# Designing a minibinder for a Coriobacteriales ATP-binding protein

A tyrosine, the only aromatic residue of the site, lay on the helical surface of the target, an ATP-binding protein from Coriobacteriales (possibly one domain of it). The site also held nonpolar side chains, acidic residues and a cluster of arginines.

Target sequence: MSQNVSITVPADPEYARPVRMLAANLAVLAGLSVEDVEDARMVAEEGFVWCCATEPDAVAIEFKVGEGNVAISYAFGPSELAEDDQTSTYAELILSAVCDECSYDEATRTLRLTKSADVADA

The starting design was a 63-residue minibinder that met this surface with two helices.

Starting sequence: GISFEESLRQRAEASLAYMAEQKKIREANRNGIITDAEKRRHLNQARRAMIATLRKIYRALDQ

Co-folded model of the target and the binder:
């Protein structure tokens, strides 16, 4: 069973800390390990900073909190589409390394990240 | 701690180092120096090393 938590924040890097703190606390509620909680905090900010680089008016963030799983969706309103190639490259690399799933849908302007408890890499 | 802008610089450095390591490992596998299983293990080790670096950066940012 999952629970939804939603916030909307200005697309301003000064709000990155509240975003990553909420992600960390929700990851704790999901039962993630200490290391996975740190990862959830990290990917939440990487996704937020990437969204901010596209300069939308605001970022709507939805967290789906389940057993051993946190999914984060970022939706930005109508905005300039041009992504900074270098910023998106670093964010994508970090997100793909840390997240179990990372996808961006340009048509809906939605970035979706998932962090689950790590069961595979022993 | 470190500033947000310093954290961006350090995160970029960690990303570049990881990218360089991935290229080395994939090239070694392509050239037959390591097996597919060894490639997967080495890529995972490189990934974990980058994550450890990023964790240190984020801890410094939040102090």
């Amino acid at each position: 069973m999952s629970q939804n938590v939603s916030i909307t924040v200005p697309a301003d890097p000064e709000y990155a800390r509240p975003v990553r703190m909420l992600a960390a606390n929700l990851a704790v509620l999901a039962g993630l390990s200490v290391e996975d909680v740190e990862d959830a905090r990290m990917v939440a900010e990487e996704g937020f900073v990437w969204c901010c680089a596209t300069e939308p008016d605001a970022v709507a963030i939805e967290f789906k909190v389940g057993e051993g799983n946190v999914a984060i969706s970022y939706a930005f309103g109508p905005s300039e589409l041009a992504e900074d190639d270098q910023t998106s490259t670093y964010a994508e690399l970090i997100l793909s390394a840390v997240c179990d799933e990372c996808s961006y849908d340009e048509a809906t302007r939605t970035l979706r990240l998932t962090k689950s408890a790590d069961v595979a890499d022993a | 701690g470190i500033s947000f802008e310093e954290s961006l610089r350090q995160r970029a450095e960690a990303s570049l180092a990881y990218m360089a390591e991935q290229k080395k490992i994939r090239e070694a596998n392509r050239n037959g120096i390591i097996t597919d299983a060894e490639k997967r293990r080495h890529l995972n080790q490189a990934r974990r090393a980058m994550i450890a670096t990023l964790r240190k950066i984020y801890r410094a940012l939040d102090q």

All structures were computed rather than measured, so every effect on binding should be read as a prediction. Each variant was made by mutating the best design so far, and mutations always refer to the binder.

## 1. Asn44→Lys/Arg48→Tyr/Asp62→Gln

In the binder's second helix, Asn44 and Arg48 had no lasting contact with the target, whereas Asp62 formed salt bridges with target Arg17, Arg20 and Arg41. The variant was predicted to weaken binding and was dropped. It could not be placed reliably on the target. Removing the charge that matched the arginine cluster was a plausible cause, though that mutation was not isolated.

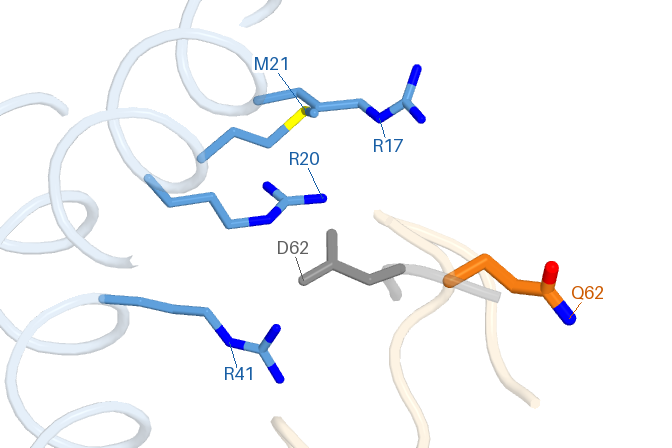
Asp62→Gln beside target Arg17, Arg20 and Arg41, with the old side chain gray, the new one orange and target residues blue. Dashes in these pictures mark polar contacts in a single prediction; a bond that most other predictions lack is treated as absent in the text.

## 2. Leu54→Gln/Arg55→Met/Leu61→Lys

Along the same helix, Leu54 rested on target Met42 and Ile94, Arg55 touched target Glu35 and paired with Asp39, and Leu61 lay against target Arg20. Together the mutations were expected to hurt, so the starting design stayed. The bound arrangement became uncertain. Making two nonpolar contacts polar while removing a salt bridge offered several possible explanations.

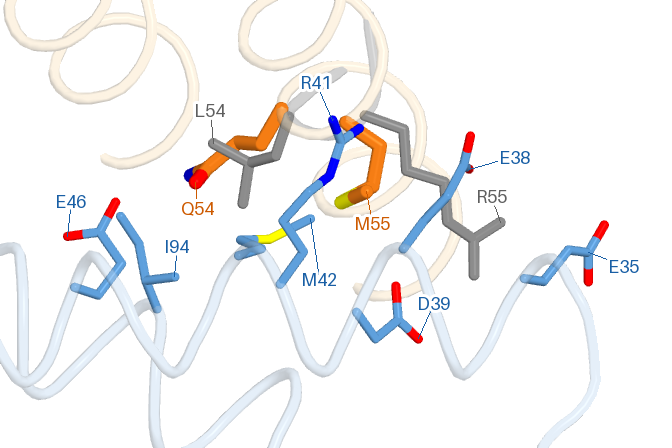
Arg55→Met and Leu54→Gln, overlaid on the earlier design's pose, near target Glu35, Asp39, Met42 and Ile94.

## 3. Phe4→Trp

Phe4, early in the first helix, sat against target Pro13 and Val49. Tryptophan was predicted to strengthen binding greatly, and this variant became the best design so far. Trp4 kept the Pro13 contact, gave up Val49 and formed a hydrogen bond to target Glu45. The gain probably came from the indole NH, a donor that phenylalanine lacks.

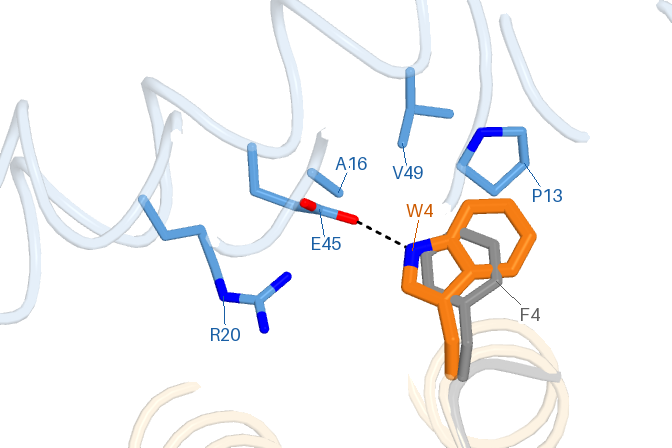
Phe4→Trp among target Pro13, Glu45 and Val49.

## 4. Ala12→Val/Arg55→Asn/Tyr58→Ile

Ala12 in the first helix touched target Tyr90. In the second, Arg55 paired with target Glu35 and Asp39, while Tyr58 lay against target Arg20, Met42 and Glu45 and hydrogen-bonded to Glu46. Predicted binding hardly changed, and the mutations were not kept.

Val12 still met Tyr90, Asn55 touched target Glu38 and hydrogen-bonded to Asp39, and Ile58 contacted target Arg41, Met42 and Glu45. The new interactions may have offset those lost.

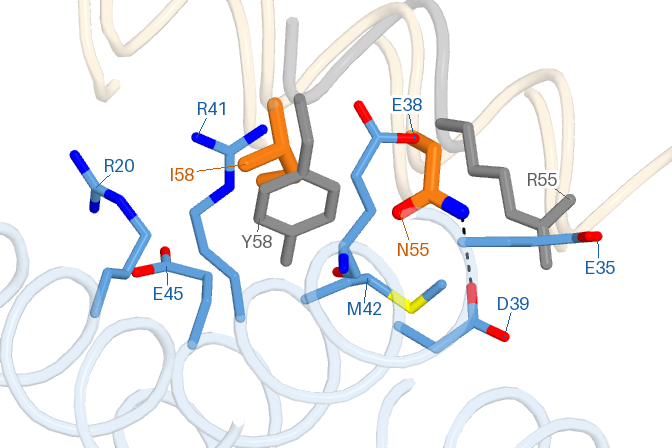
Tyr58→Ile and Arg55→Asn with target Glu38, Asp39, Arg41, Met42 and Glu45.

## 5. Arg11→Met

Arg11 reached from the first helix to form salt bridges with target Glu45 and Glu46. Methionine was expected to hurt badly and was discarded. No dependable bound arrangement emerged. Since methionine is long but neutral, the likely loss was the positive charge facing these glutamates.

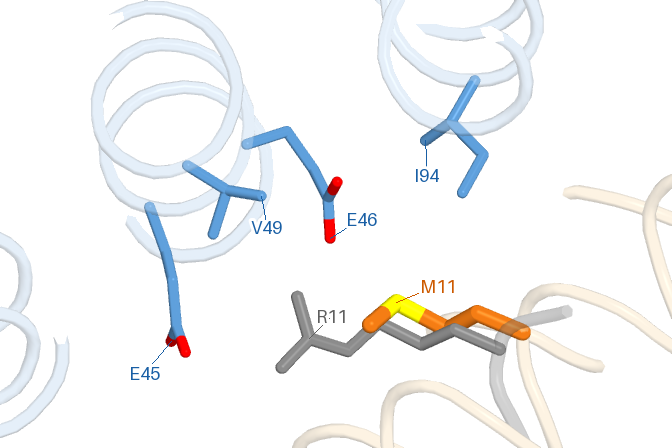
Arg11→Met near target Glu45, Glu46 and Ile94.

## 6. Met50→Phe

Met50, in the second helix, only grazed target Ile94 and Ala97. This mutation was predicted to boost binding substantially and joined Trp4 in the best design so far. Phe50 settled against target Leu93, Ile94 and Ala97. Its broad, rigid ring probably covered a hydrophobic patch that the flexible methionine had left partly open.

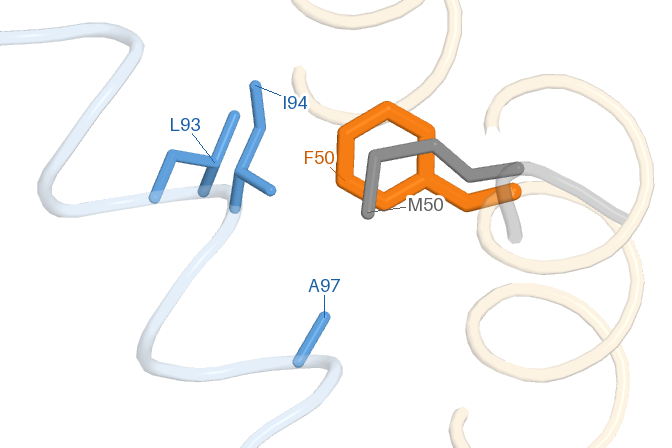
Met50→Phe facing target Leu93, Ile94 and Ala97.

## 7. Gln22→Arg

Gln22 of the first helix made slight contact with target Leu93. Arginine left predicted binding about the same and was not adopted. Its contact with Leu93 was equally slight, and elsewhere binder Asp62 stopped touching target Met21. Position 22 seemed too peripheral to matter much.

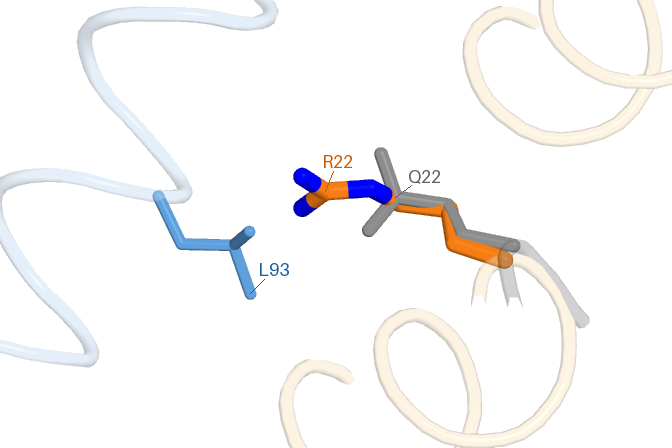
Gln22→Arg beside target Leu93.

## 8. Phe50→Leu/Ile51→Val/Asp62→Gln

In the second helix, Phe50 covered the hydrophobic patch, Ile51 touched target Ala97 and Val98, and Asp62 engaged the target's arginine cluster and Met21. The combination was predicted to diminish binding sharply and was set aside. The binder's placement became uncertain. Smaller nonpolar side chains and the missing charge could each have contributed.

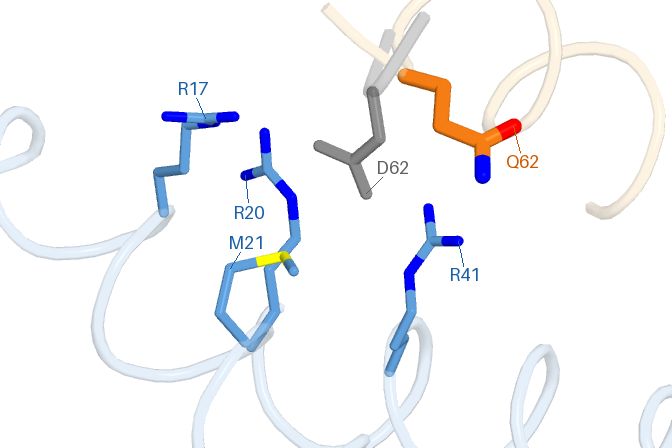
Asp62→Gln with target Arg17, Arg20, Met21 and Arg41.

## 9. Arg11→Gln/Leu16→Val/Leu54→Met

Arg11 paired with target Glu45 and Glu46 and touched Ile94. Leu16, also in the first helix, met target Tyr90, and Leu54 lay on target Met42 and Ile94. These mutations were expected to hurt and were not retained.

Val16 and Met54 kept the same partners, but Gln11 only brushed Glu46 and Ile94, and binder Asp62 lost target Met21. The missing salt bridges were the likeliest cause, in agreement with Arg11→Met.

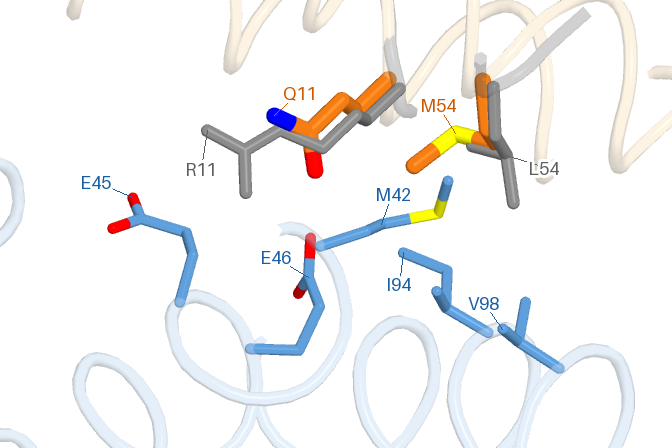
Leu54→Met and Arg11→Gln near target Met42, Glu45, Glu46 and Ile94.

## 10. Leu16→Arg

Leu16 leaned on the ring of target Tyr90. With arginine there, binding was predicted to be essentially unchanged, so leucine stayed. Arg16 also lay against Tyr90, while binder Asp62 lost its contact with target Met21. The hydrocarbon part of arginine apparently could stand in for leucine.

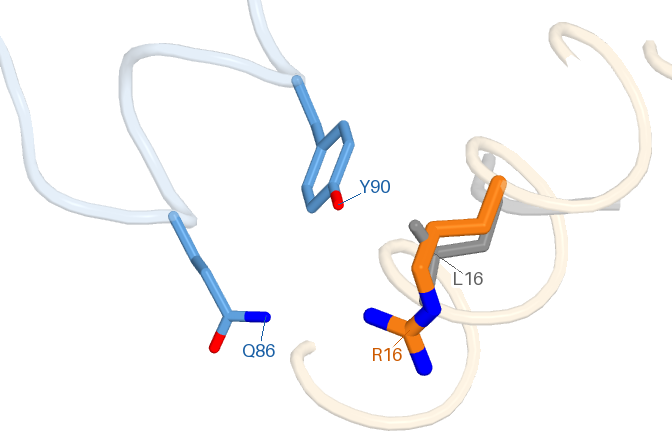
Leu16→Arg beside target Gln86 and Tyr90.

## 11. Ser15→Gly/Tyr58→Phe/Leu61→Tyr

Ser15 in the first helix touched target Tyr90. Tyr58 hydrogen-bonded to target Glu46 while lying on Arg20, Met42 and Glu45, and Leu61 also met Arg20. The variant was predicted to weaken binding greatly and was dropped.

Gly15 merely grazed target Leu93, Phe58 contacted target Arg20, Arg41 and Met42, and Tyr61 touched Arg20 and hydrogen-bonded to Glu45. Binder Trp4 regained target Val49, but binder Arg11 lost its packing against Glu45, as did Asp62 against target Met21. Glycine may have destabilized the helix, or Tyr61 may have crowded the region around Glu45.

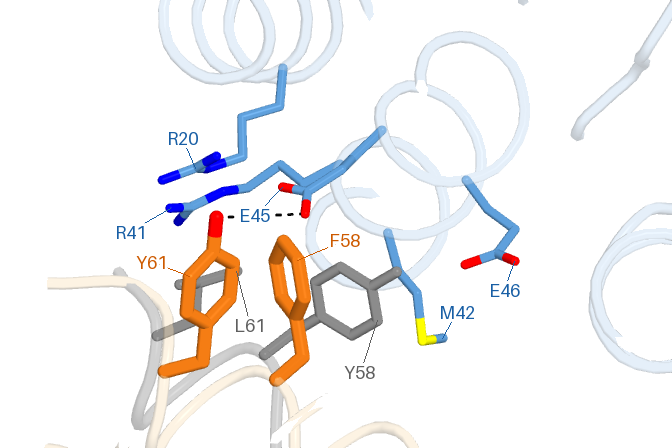
Tyr58→Phe and Leu61→Tyr among target Arg20, Arg41, Met42, Glu45 and Glu46.

## 12. Ser15→Phe/Met19→Gln/Ile51→Phe

Ser15 and Met19 of the first helix both met target Tyr90, with Met19 also reaching Leu93, and Ile51 touched target Ala97 and Val98. The mutations were expected to hurt severely, and none was kept. The complex was too uncertain to show new contacts. The added rings may have been too bulky, and glutamine may have suited this nonpolar surface poorly.

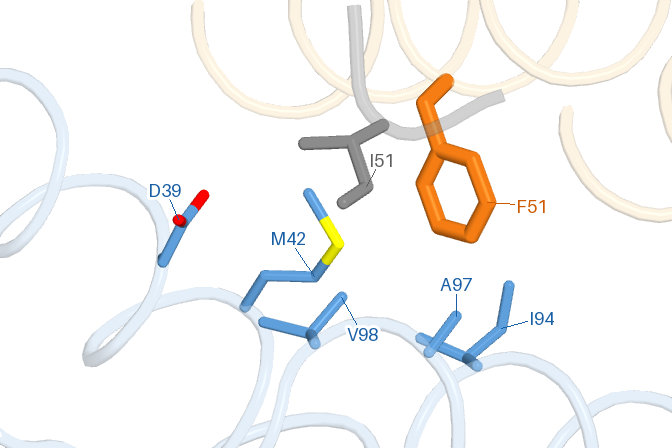
Ile51→Phe near target Met42, Ile94, Ala97 and Val98.

## 13. Phe50→Trp

Phe50 lay across target Leu93, Ile94 and Ala97. Enlarging the ring was predicted to diminish binding greatly, so phenylalanine remained. Trp50 touched the same residues, but neighboring Ile51 lost target Val98. That small change did not fully explain so large an effect, although the indole may have been too big to sit snugly.

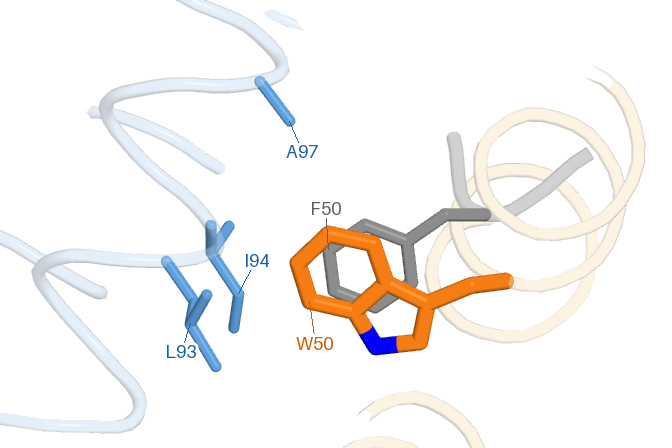
Phe50→Trp against target Leu93, Ile94 and Ala97.

## 14. Leu16→Glu/Gln22→Arg/Tyr58→Phe

Leu16 rested on target Tyr90, Gln22 skimmed target Leu93, and Tyr58 contacted target Arg20, Met42 and Glu45 with a hydrogen bond to Glu46. This variant was predicted to strengthen binding, and all three mutations entered the best design so far.

Glu16 stayed against Tyr90 and added a hydrogen bond to it, while Arg22 remained marginal. Phe58 kept the ring's contacts without the bond to Glu46. Binder Arg55 gained contact with target Met42, and binder Asp62 lost target Met21. The new hydrogen bond may have helped, but no mutation could be credited alone. Gln22→Arg had been neutral by itself, and Tyr58→Phe had also appeared in the unfavorable variant 11.

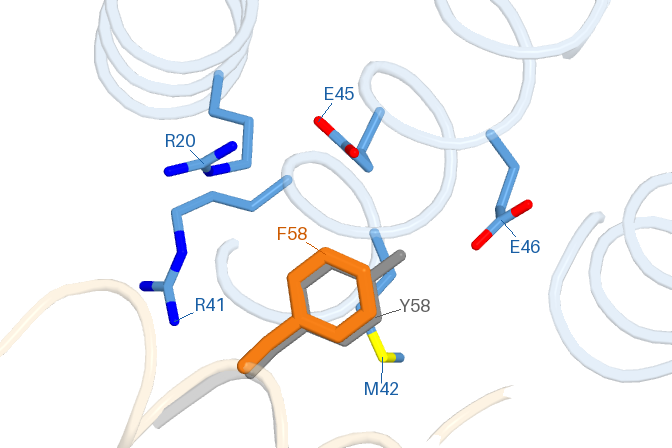
Tyr58→Phe with target Arg20, Met42, Glu45 and Glu46.

## 15. Phe58→Arg

The ring of Phe58 sat among target Arg20, Met42 and Glu45. Arginine was expected to hurt greatly and was rejected. Arg58 formed a salt bridge with Glu45 but came close to the positive charges of target Arg20 and Arg41. Among other shifts, binder Trp4 lost its hydrogen bond to Glu45. Repulsion and disturbed neighboring contacts probably outweighed the new ion pair.

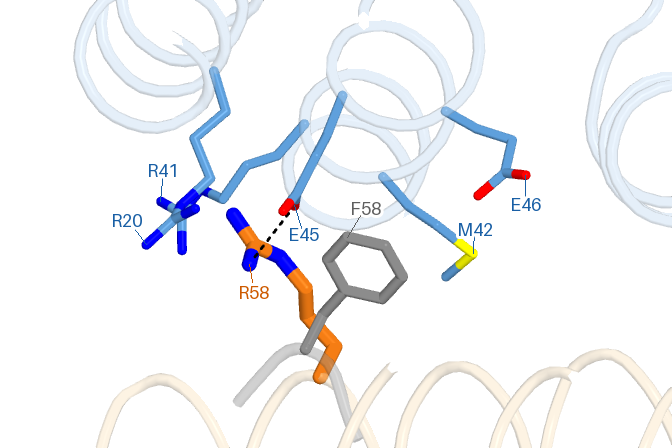
Phe58→Arg among target Arg20, Arg41, Met42 and Glu45.

## 16. Glu16→Phe/Phe50→Tyr/Phe58→Val

Glu16 hydrogen-bonded to target Tyr90, Phe50 covered the hydrophobic patch, and Phe58 met target Arg20, Met42 and Glu45. Binding was predicted to weaken sharply, and the variant was abandoned. No trustworthy placement was found. A hydroxyl buried at position 50 could have been costly, as could the lost hydrogen bond or the smaller side chain at 58.

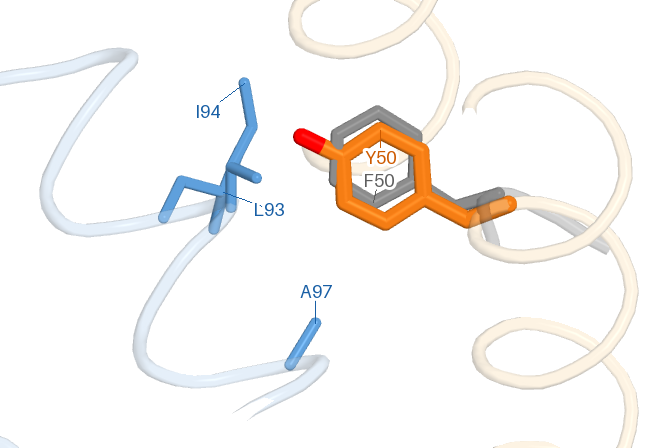
Phe50→Tyr beside target Leu93, Ile94 and Ala97.

## 17. Leu61→Asp

Leu61, near the end of the second helix, lay along target Arg20. Aspartate was predicted to diminish binding substantially, so leucine was kept. Asp61 formed a salt bridge with Arg20 but also approached the negative charge of target Glu45. Binder Arg11 lost packing against target Glu45 and Ile94, and binder Arg55 against target Met42. As at position 58, an added charge apparently met repulsion along with attraction.

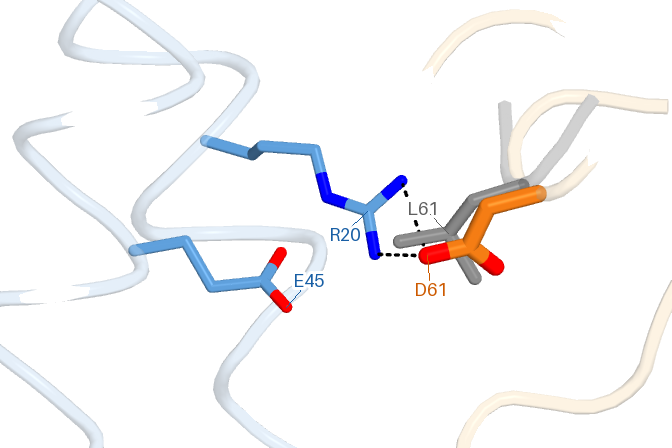
Leu61→Asp near target Arg20 and Glu45.

## 18. Ala12→Gly

The methyl group of Ala12 touched target Tyr90. Removing it was expected to make little difference, and the mutation was not carried forward. Gly12 scarcely reached the ring, suggesting that this contact contributed little.

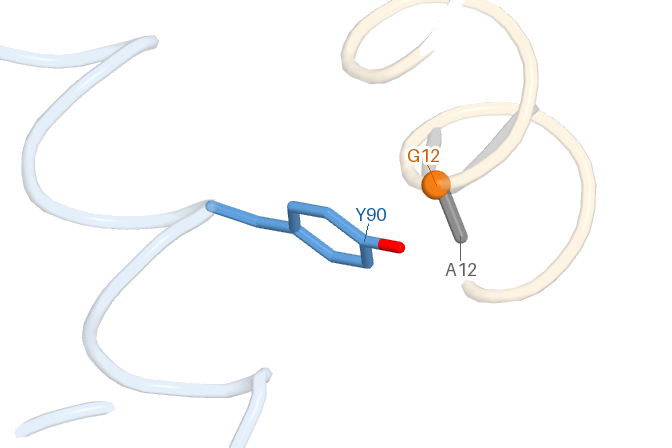
Ala12→Gly beside target Tyr90.

## What the predictions favored

The overall best was variant 14, which carried Phe4→Trp/Leu16→Glu/Gln22→Arg/Met50→Phe/Tyr58→Phe. It was predicted to bind far more strongly than the starting design, and its interface was modeled with confidence.

Final sequence: GISWEESLRQRAEASEAYMAERKKIREANRNGIITDAEKRRHLNQARRAFIATLRKIFRALDQ

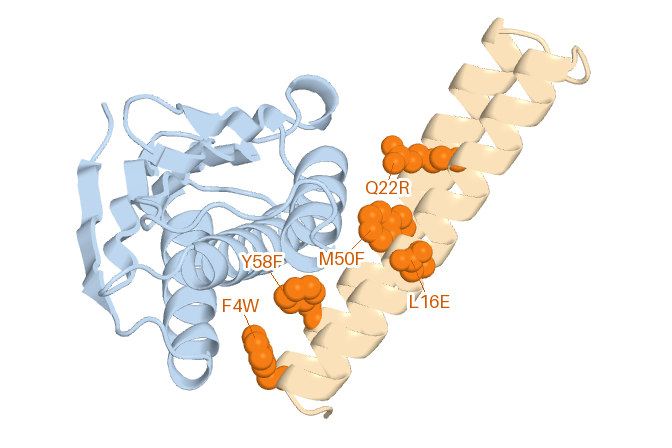
The final complex, with the target pale blue, the binder pale orange and side chains that differ from the start as orange spheres.

The predictions most clearly favored three binder residues. Trp4 supplied a ring for target Pro13 and a hydrogen bond to Glu45, Arg11 supplied positive charge for target Glu45 and Glu46, and Phe50 covered target Leu93, Ile94 and Ala97. Evidence from combined mutations, which was less certain, supported an acidic residue at 62 facing the target's arginines, a nonpolar one at 54, and Glu16 together with Phe58. Binder positions 12, 16 and 22 tolerated some variety.

The predictions argued against neutralizing Arg11, enlarging Phe50 to tryptophan, or placing arginine at 58 or aspartate at 61. Those last two positions faced a surface where target Arg20 and Glu45 brought opposite charges close together, and there the models favored uncharged, hydrophobic side chains.